Biochemist: The target is the acyl-CoA thioesterase FadM from Aquamicrobium: MTWEMQTALRFRDFDYLGHMTATSYLAFVEEARVAWLSQATNGEPPAYVVATQTLDFHREILPADGPIRIMIDAQLISPRKVSVSEKLVGVDGHLHASSSAILVGWDTAGRCPRPFTEAEKLLFCDVADGDRSVTEAGDDKGV

The starting nanobody is: DVQLQASGGGSVQAGGSLRLSCVASQNISRFSIMGWYRQVPGSQRERVALIGDQGTSYAGSVEGRFTISRDNAKNSIYLQMNNLKPEDSAVYYCRAVGSDDYWGQGTQVTVSS

The two are predicted to dock like this:
């Protein structure tokens, strides 16, 4: 199941040339992840760390492309790890950027990995019954 | 201690539409995630549509046909079901998730071919 949300572009997302830099794209993606996961934490900041990150740029983002639709697919790959992919889609349906990552649930007090909660898992794709046989086939993300 | 009252089920022909409603006895702004599930006798309850503060999610089988919505002023969520198919026939349950987990009693949807 894909989660879909919207966010507005801000003046600070662009440099003086009117171009969104790679670091601005990453900040935008990370802010979207926080907003997405915060739906499961009753107002507390979500606790996770990023183990891997890939970011692909397809089309520059201009202020007129907003608000941006953010489409998030997340699949639990182990009790403590989730595979996420994000698509940033402009107002006219163009794909501007895509991202993928492995997120690890984090225990901030113990400073160690923790299992994701049942509330957090509601945000993830429910593929346990139908997709167990295909999880190994998804191994070639980079090539 | 929250009561969820689901309604709006019924019988329709394939291609028809229904709108389900779920009214909570308390302010729904306290729930981070609410949604609709369905169950066919002898099967597990499956996730149909979820709505949170920041977005929505749909099962692949209903995407583009069903729309979940939330009205905090009426303490309600809704499921607009368009282009209904016989495989959509089930008991539909609403759910509210916060510090505790609450379920409605369900409403029957029957789609005839």

Structural biologist: All structures and outcomes here are computed predictions, and real binding may differ.

Biochemist: What does G52S do in the binder's CDR2?

Structural biologist: It is predicted to weaken binding greatly. Glycine only grazes target W3 and Q39, and with serine the binder cannot be placed reliably. Those sparse contacts don't explain the loss.

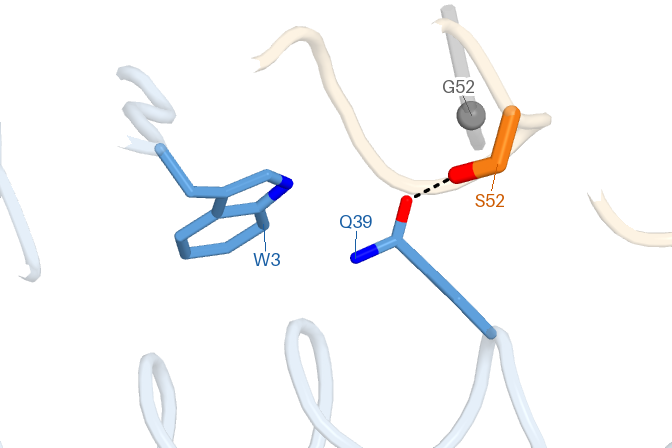
G52S beside target W3 and Q39, with the old side chain gray, the new one orange and target residues blue. Here and below, any dashes link polar atoms that lie close in one sampled model; the description keeps to bonds found in a majority of the models.

Biochemist: And S32N+T56S, in CDR1 and CDR2?

Structural biologist: Predicted affinity decreases. Binder N32 still hydrogen-bonds to target N42 but switches backbone partners from Q39 to T41. Position 56 keeps its backbone bond to target E4, while binder D53 and Q54 lose theirs to Q39.

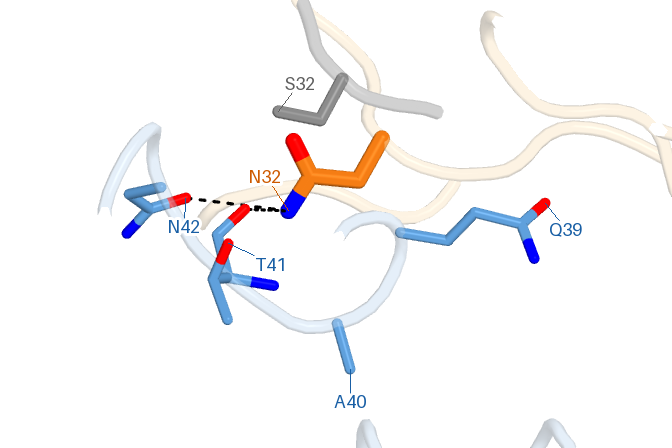
S32N with target Q39, A40, T41 and N42.

Biochemist: How does G55M fare?

Structural biologist: It is predicted to be very damaging. The glycine backbone hydrogen-bonds to target Q39, and no convincing complex emerges with methionine. Perhaps the loop, as it stands, cannot accommodate it.

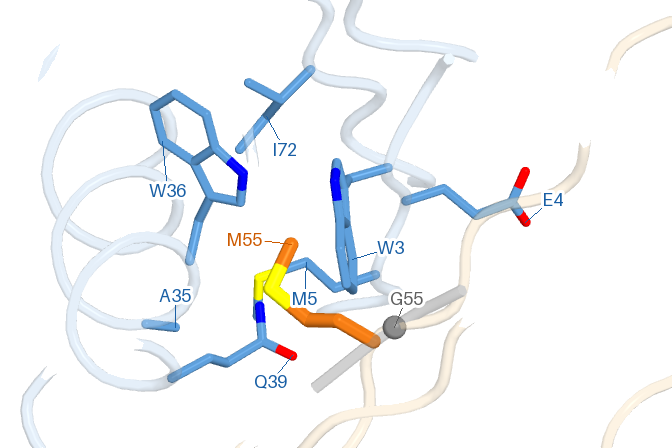
G55M among target W3, M5, W36 and Q39.

Biochemist: What about L50P+G98L?

Structural biologist: This design is predicted to bind far more weakly, with no dependable placement. Binder L50 rests against target W3, and G98 in CDR3 skims target N42. Proline may distort the strand, but either substitution could be responsible.

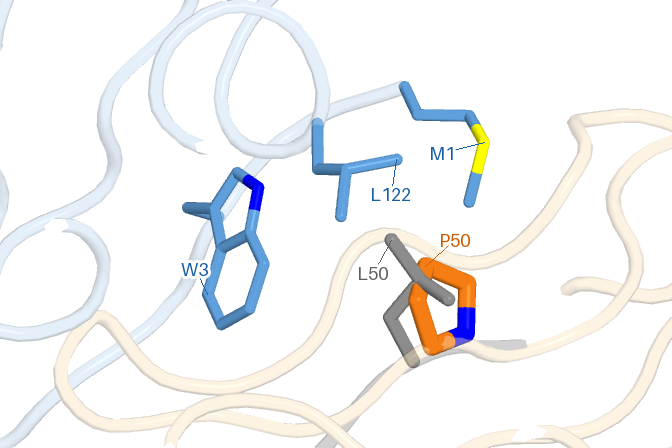
L50P overlaid on the earlier pose, near target M1, W3 and L122.

Biochemist: And S57Q+Y58R?

Structural biologist: The modelled interface deteriorates. Glutamine spreads over target M1, T2, W3 and L123, while arginine pairs with the T2 backbone and forms a salt bridge to E4. However, binder D53 and Q54 lose their bonds to target Q39, suggesting that the added bulk displaces the loop.

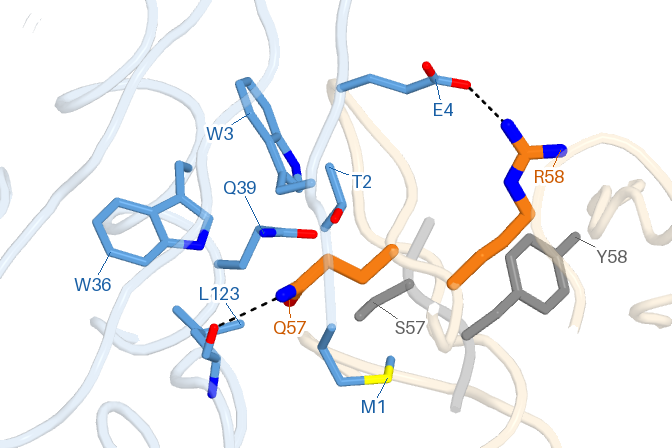
S57Q+Y58R with target T2, W3, E4 and L123.

Biochemist: What happens with S57G?

Structural biologist: It is predicted to strengthen binding, and replaces the starting design as the incumbent. Serine's hydrogen bond to target T2 and its packing against W3 go, but binder Y58 now pairs backbone to backbone with T2, and L50 reaches target M1. Removing the side chain may let the strands settle together.

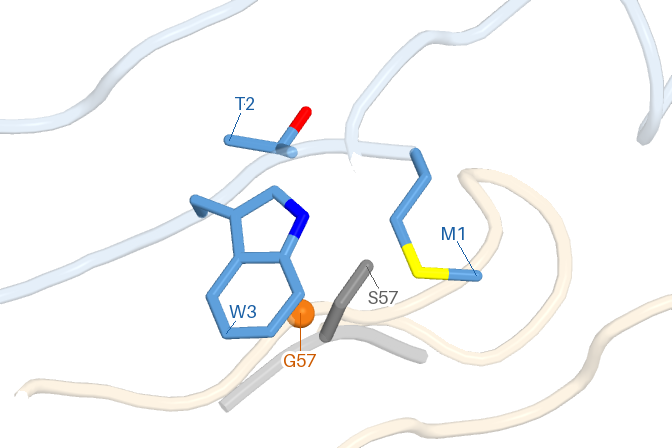
S57G alongside target M1, T2 and W3.

Biochemist: And adding T56F+Y58I to that?

Structural biologist: Predicted affinity increases, so both are carried forward. The backbone bonds to target E4 and T2 persist, and the phenylalanine ring now lies against E4. That added surface may help, though the two contributions can't be separated.

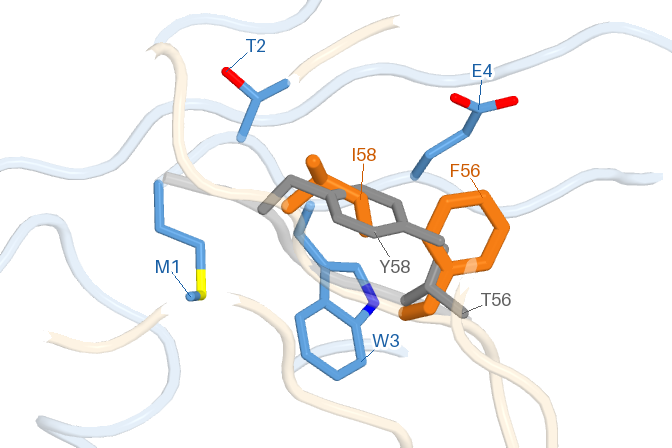
T56F+Y58I along target M1 through E4.

Biochemist: How about G57A?

Structural biologist: It is predicted to be tolerated, with no clear gain, so glycine stays. The methyl group meets target M1 and W3, perhaps offsetting the loss of binder I58's bond to target T2 and L50's contact with target L122.

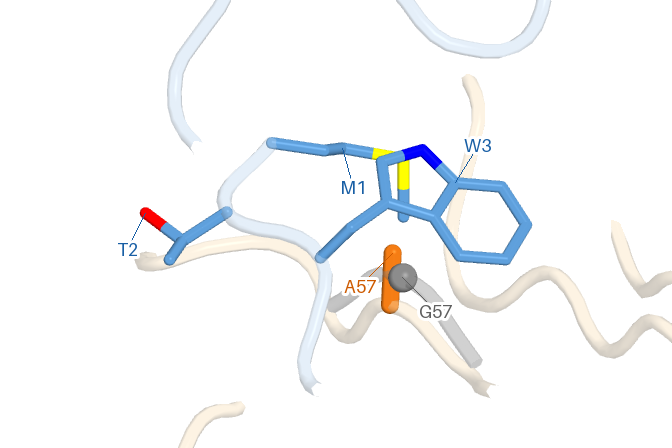
G57A beside target M1, T2 and W3.

Biochemist: And restoring serine with G57S?

Structural biologist: Predicted affinity decreases sharply. Serine also touches target M1 and W3, but binder Q54 lets go of target Q39, and L50 leaves target L122. The extra hydroxyl seems hard to accommodate here.

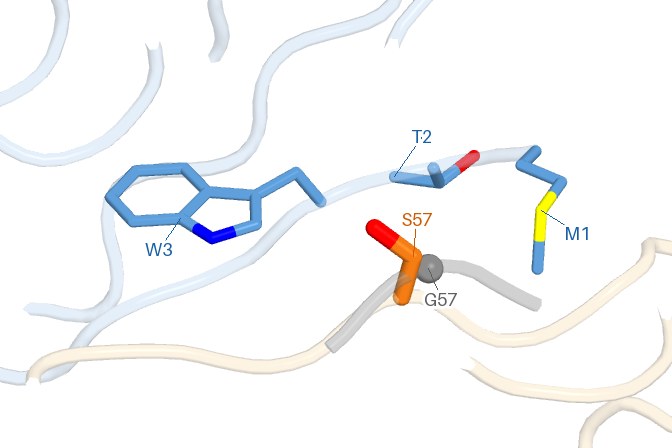
G57S beside target M1, T2 and W3.

Biochemist: What does G57M+V97Y do?

Structural biologist: It is predicted to weaken binding. Methionine covers the target's first three residues and L123, and the CDR3 tyrosine adds target A119 to valine's L122 contact. Yet binder Q54 again loses target Q39, so the new packing may come at the expense of loop fit.

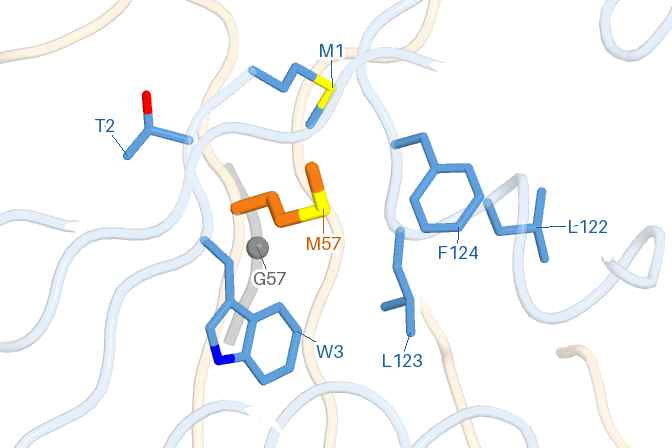
G57M with target M1, T2, W3 and L123.

Biochemist: And I58N+A59M?

Structural biologist: The pair is predicted to be severely damaging, leaving the binder's position uncertain. In the incumbent, I58 holds target T2 through its backbone and A59 brushes target M1. Neither contact explains why these side chains would matter so much.

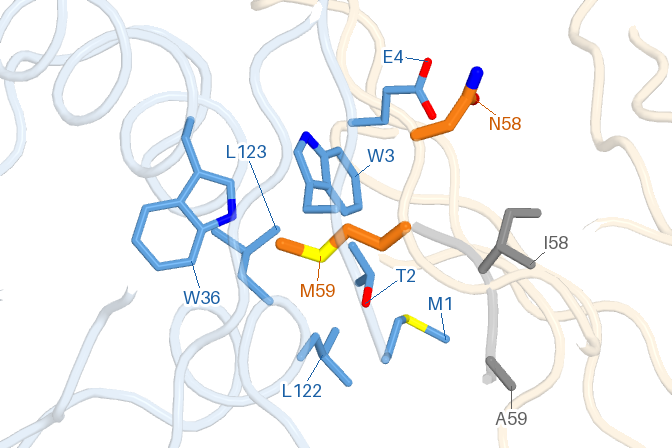
I58N+A59M overlaid on the earlier pose, near target M1, T2 and W3.

Biochemist: What about I33N+G57S?

Structural biologist: The modelled interface deteriorates badly. In CDR1, position 33 trades hydrophobic contact with target L122 for packing and a hydrogen bond at Q39. The losses seen with G57S alone recur, so serine could account for the result.

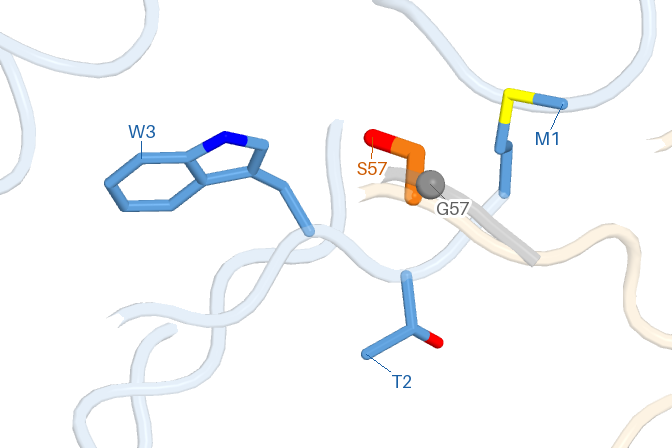
G57S near target M1, T2 and W3.

Biochemist: How does L50E+I51T compare?

Structural biologist: It is predicted to bind more weakly than the incumbent. Leucine contacts target M1 and L122, whereas glutamate sits against M1 and W3, probably poor company for a charge. Position 51 remains marginal, and binder Q54 loses packing with target A35 and Q39.

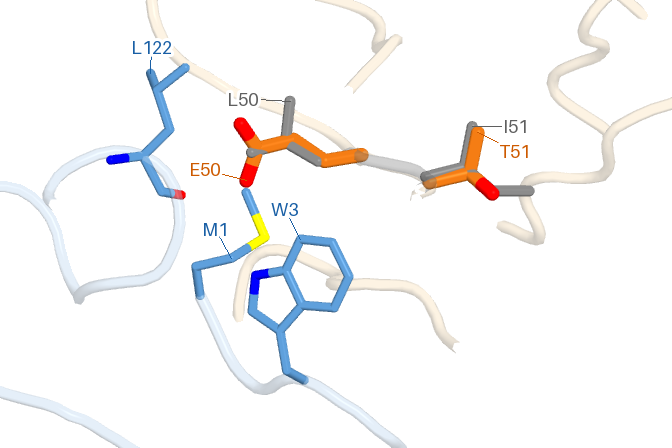
L50E+I51T with target M1, W3 and L122.

Biochemist: And G52S+G55M together?

Structural biologist: This design is predicted to bind more tightly and becomes the incumbent. Serine hydrogen-bonds to target Q39 as binder Q54 releases it. Where glycine made little contact, methionine nestles against target W3, E4, M5, A35, W36 and Q39, a largely hydrophobic patch between strand and helix that should suit a flexible, nonpolar chain.

Each substitution alone is predicted to be very damaging in the starting design. They may need each other, or the intervening changes at binder positions 56 to 58; these designs can't distinguish the two explanations.

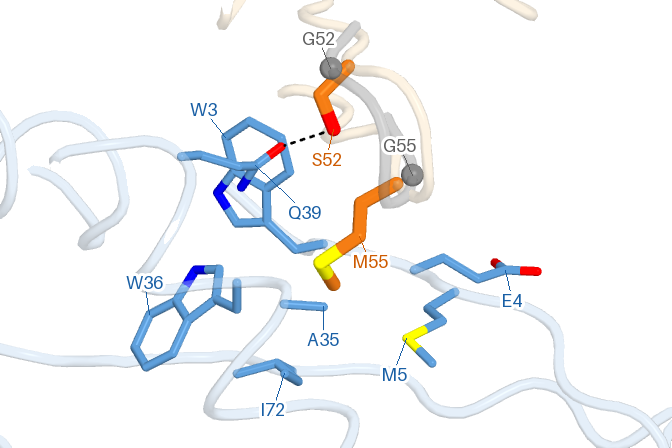
G52S+G55M among target W3, M5, A35, W36 and Q39.

Biochemist: What does G57S+I58R do on that background?

Structural biologist: Predicted affinity decreases. Serine contacts target M1 and W3 and bonds to the T2 backbone, but binder position 58 loses its own pairing with T2. The side chain at 57 may be holding the strands apart, though arginine could contribute.

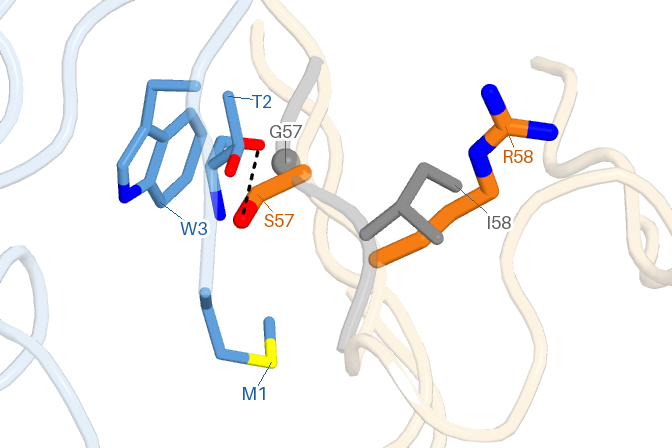
G57S+I58R alongside target M1, T2 and W3.

Biochemist: And M55L+G57F?

Structural biologist: It is predicted to weaken binding greatly. Leucine keeps methionine's partners, but phenylalanine presses against target M1, T2 and W3, and the binder shifts. Its R47 and L50 leave target M1, and I58 loses the T2 bond. Crowding at 57 is plausible, but an effect of leucine isn't excluded.

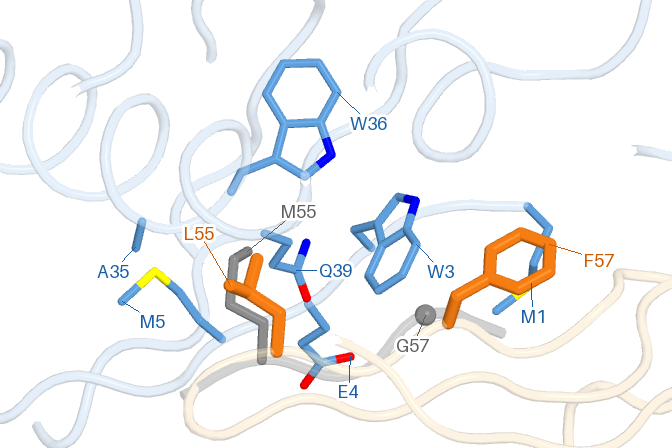
M55L+G57F with target M1, W3, M5, W36 and Q39.

Biochemist: Which design comes out best overall?

Structural biologist: The one carrying G52S+G55M+T56F+S57G+Y58I, which has a confidently modelled interface and is predicted to bind far more tightly than the start: DVQLQASGGGSVQAGGSLRLSCVASQNISRFSIMGWYRQVPGSQRERVALISDQMFGIAGSVEGRFTISRDNAKNSIYLQMNNLKPEDSAVYYCRAVGSDDYWGQGTQVTVSS

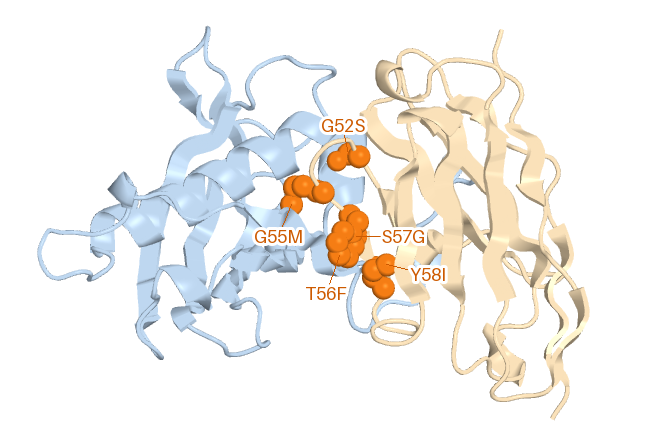
The final complex, with the target pale blue, the binder pale orange and side chains that differ from the start as orange spheres.

Biochemist: So what does this target want from a binder?

Structural biologist: The predictions favor a CDR2 lying along the target's first strand, with binder positions 56 and 58 pairing backbones with target E4 and T2. Phenylalanine and isoleucine work there as a pair. Between them, position 57 does best as glycine or alanine. With that segment in place, the favored combination is a flexible, hydrophobic methionine at 55, against target W3, M5 and W36, and a small, polar serine at 52, bonding to target Q39.

Around this core, binder L50 supplies nonpolar contact with target M1 and W3, and binder I33 meets Q39. Framework R47, never varied, bonds to the backbone of target L122 and F124 and forms a salt bridge with D126.

The predictions argue against serine or anything larger at 57, and against introducing S52 or M55 alone into the starting loop. Proline or glutamate at 50 and asparagine or arginine at 58 also look unfavorable, although each appears only alongside another substitution.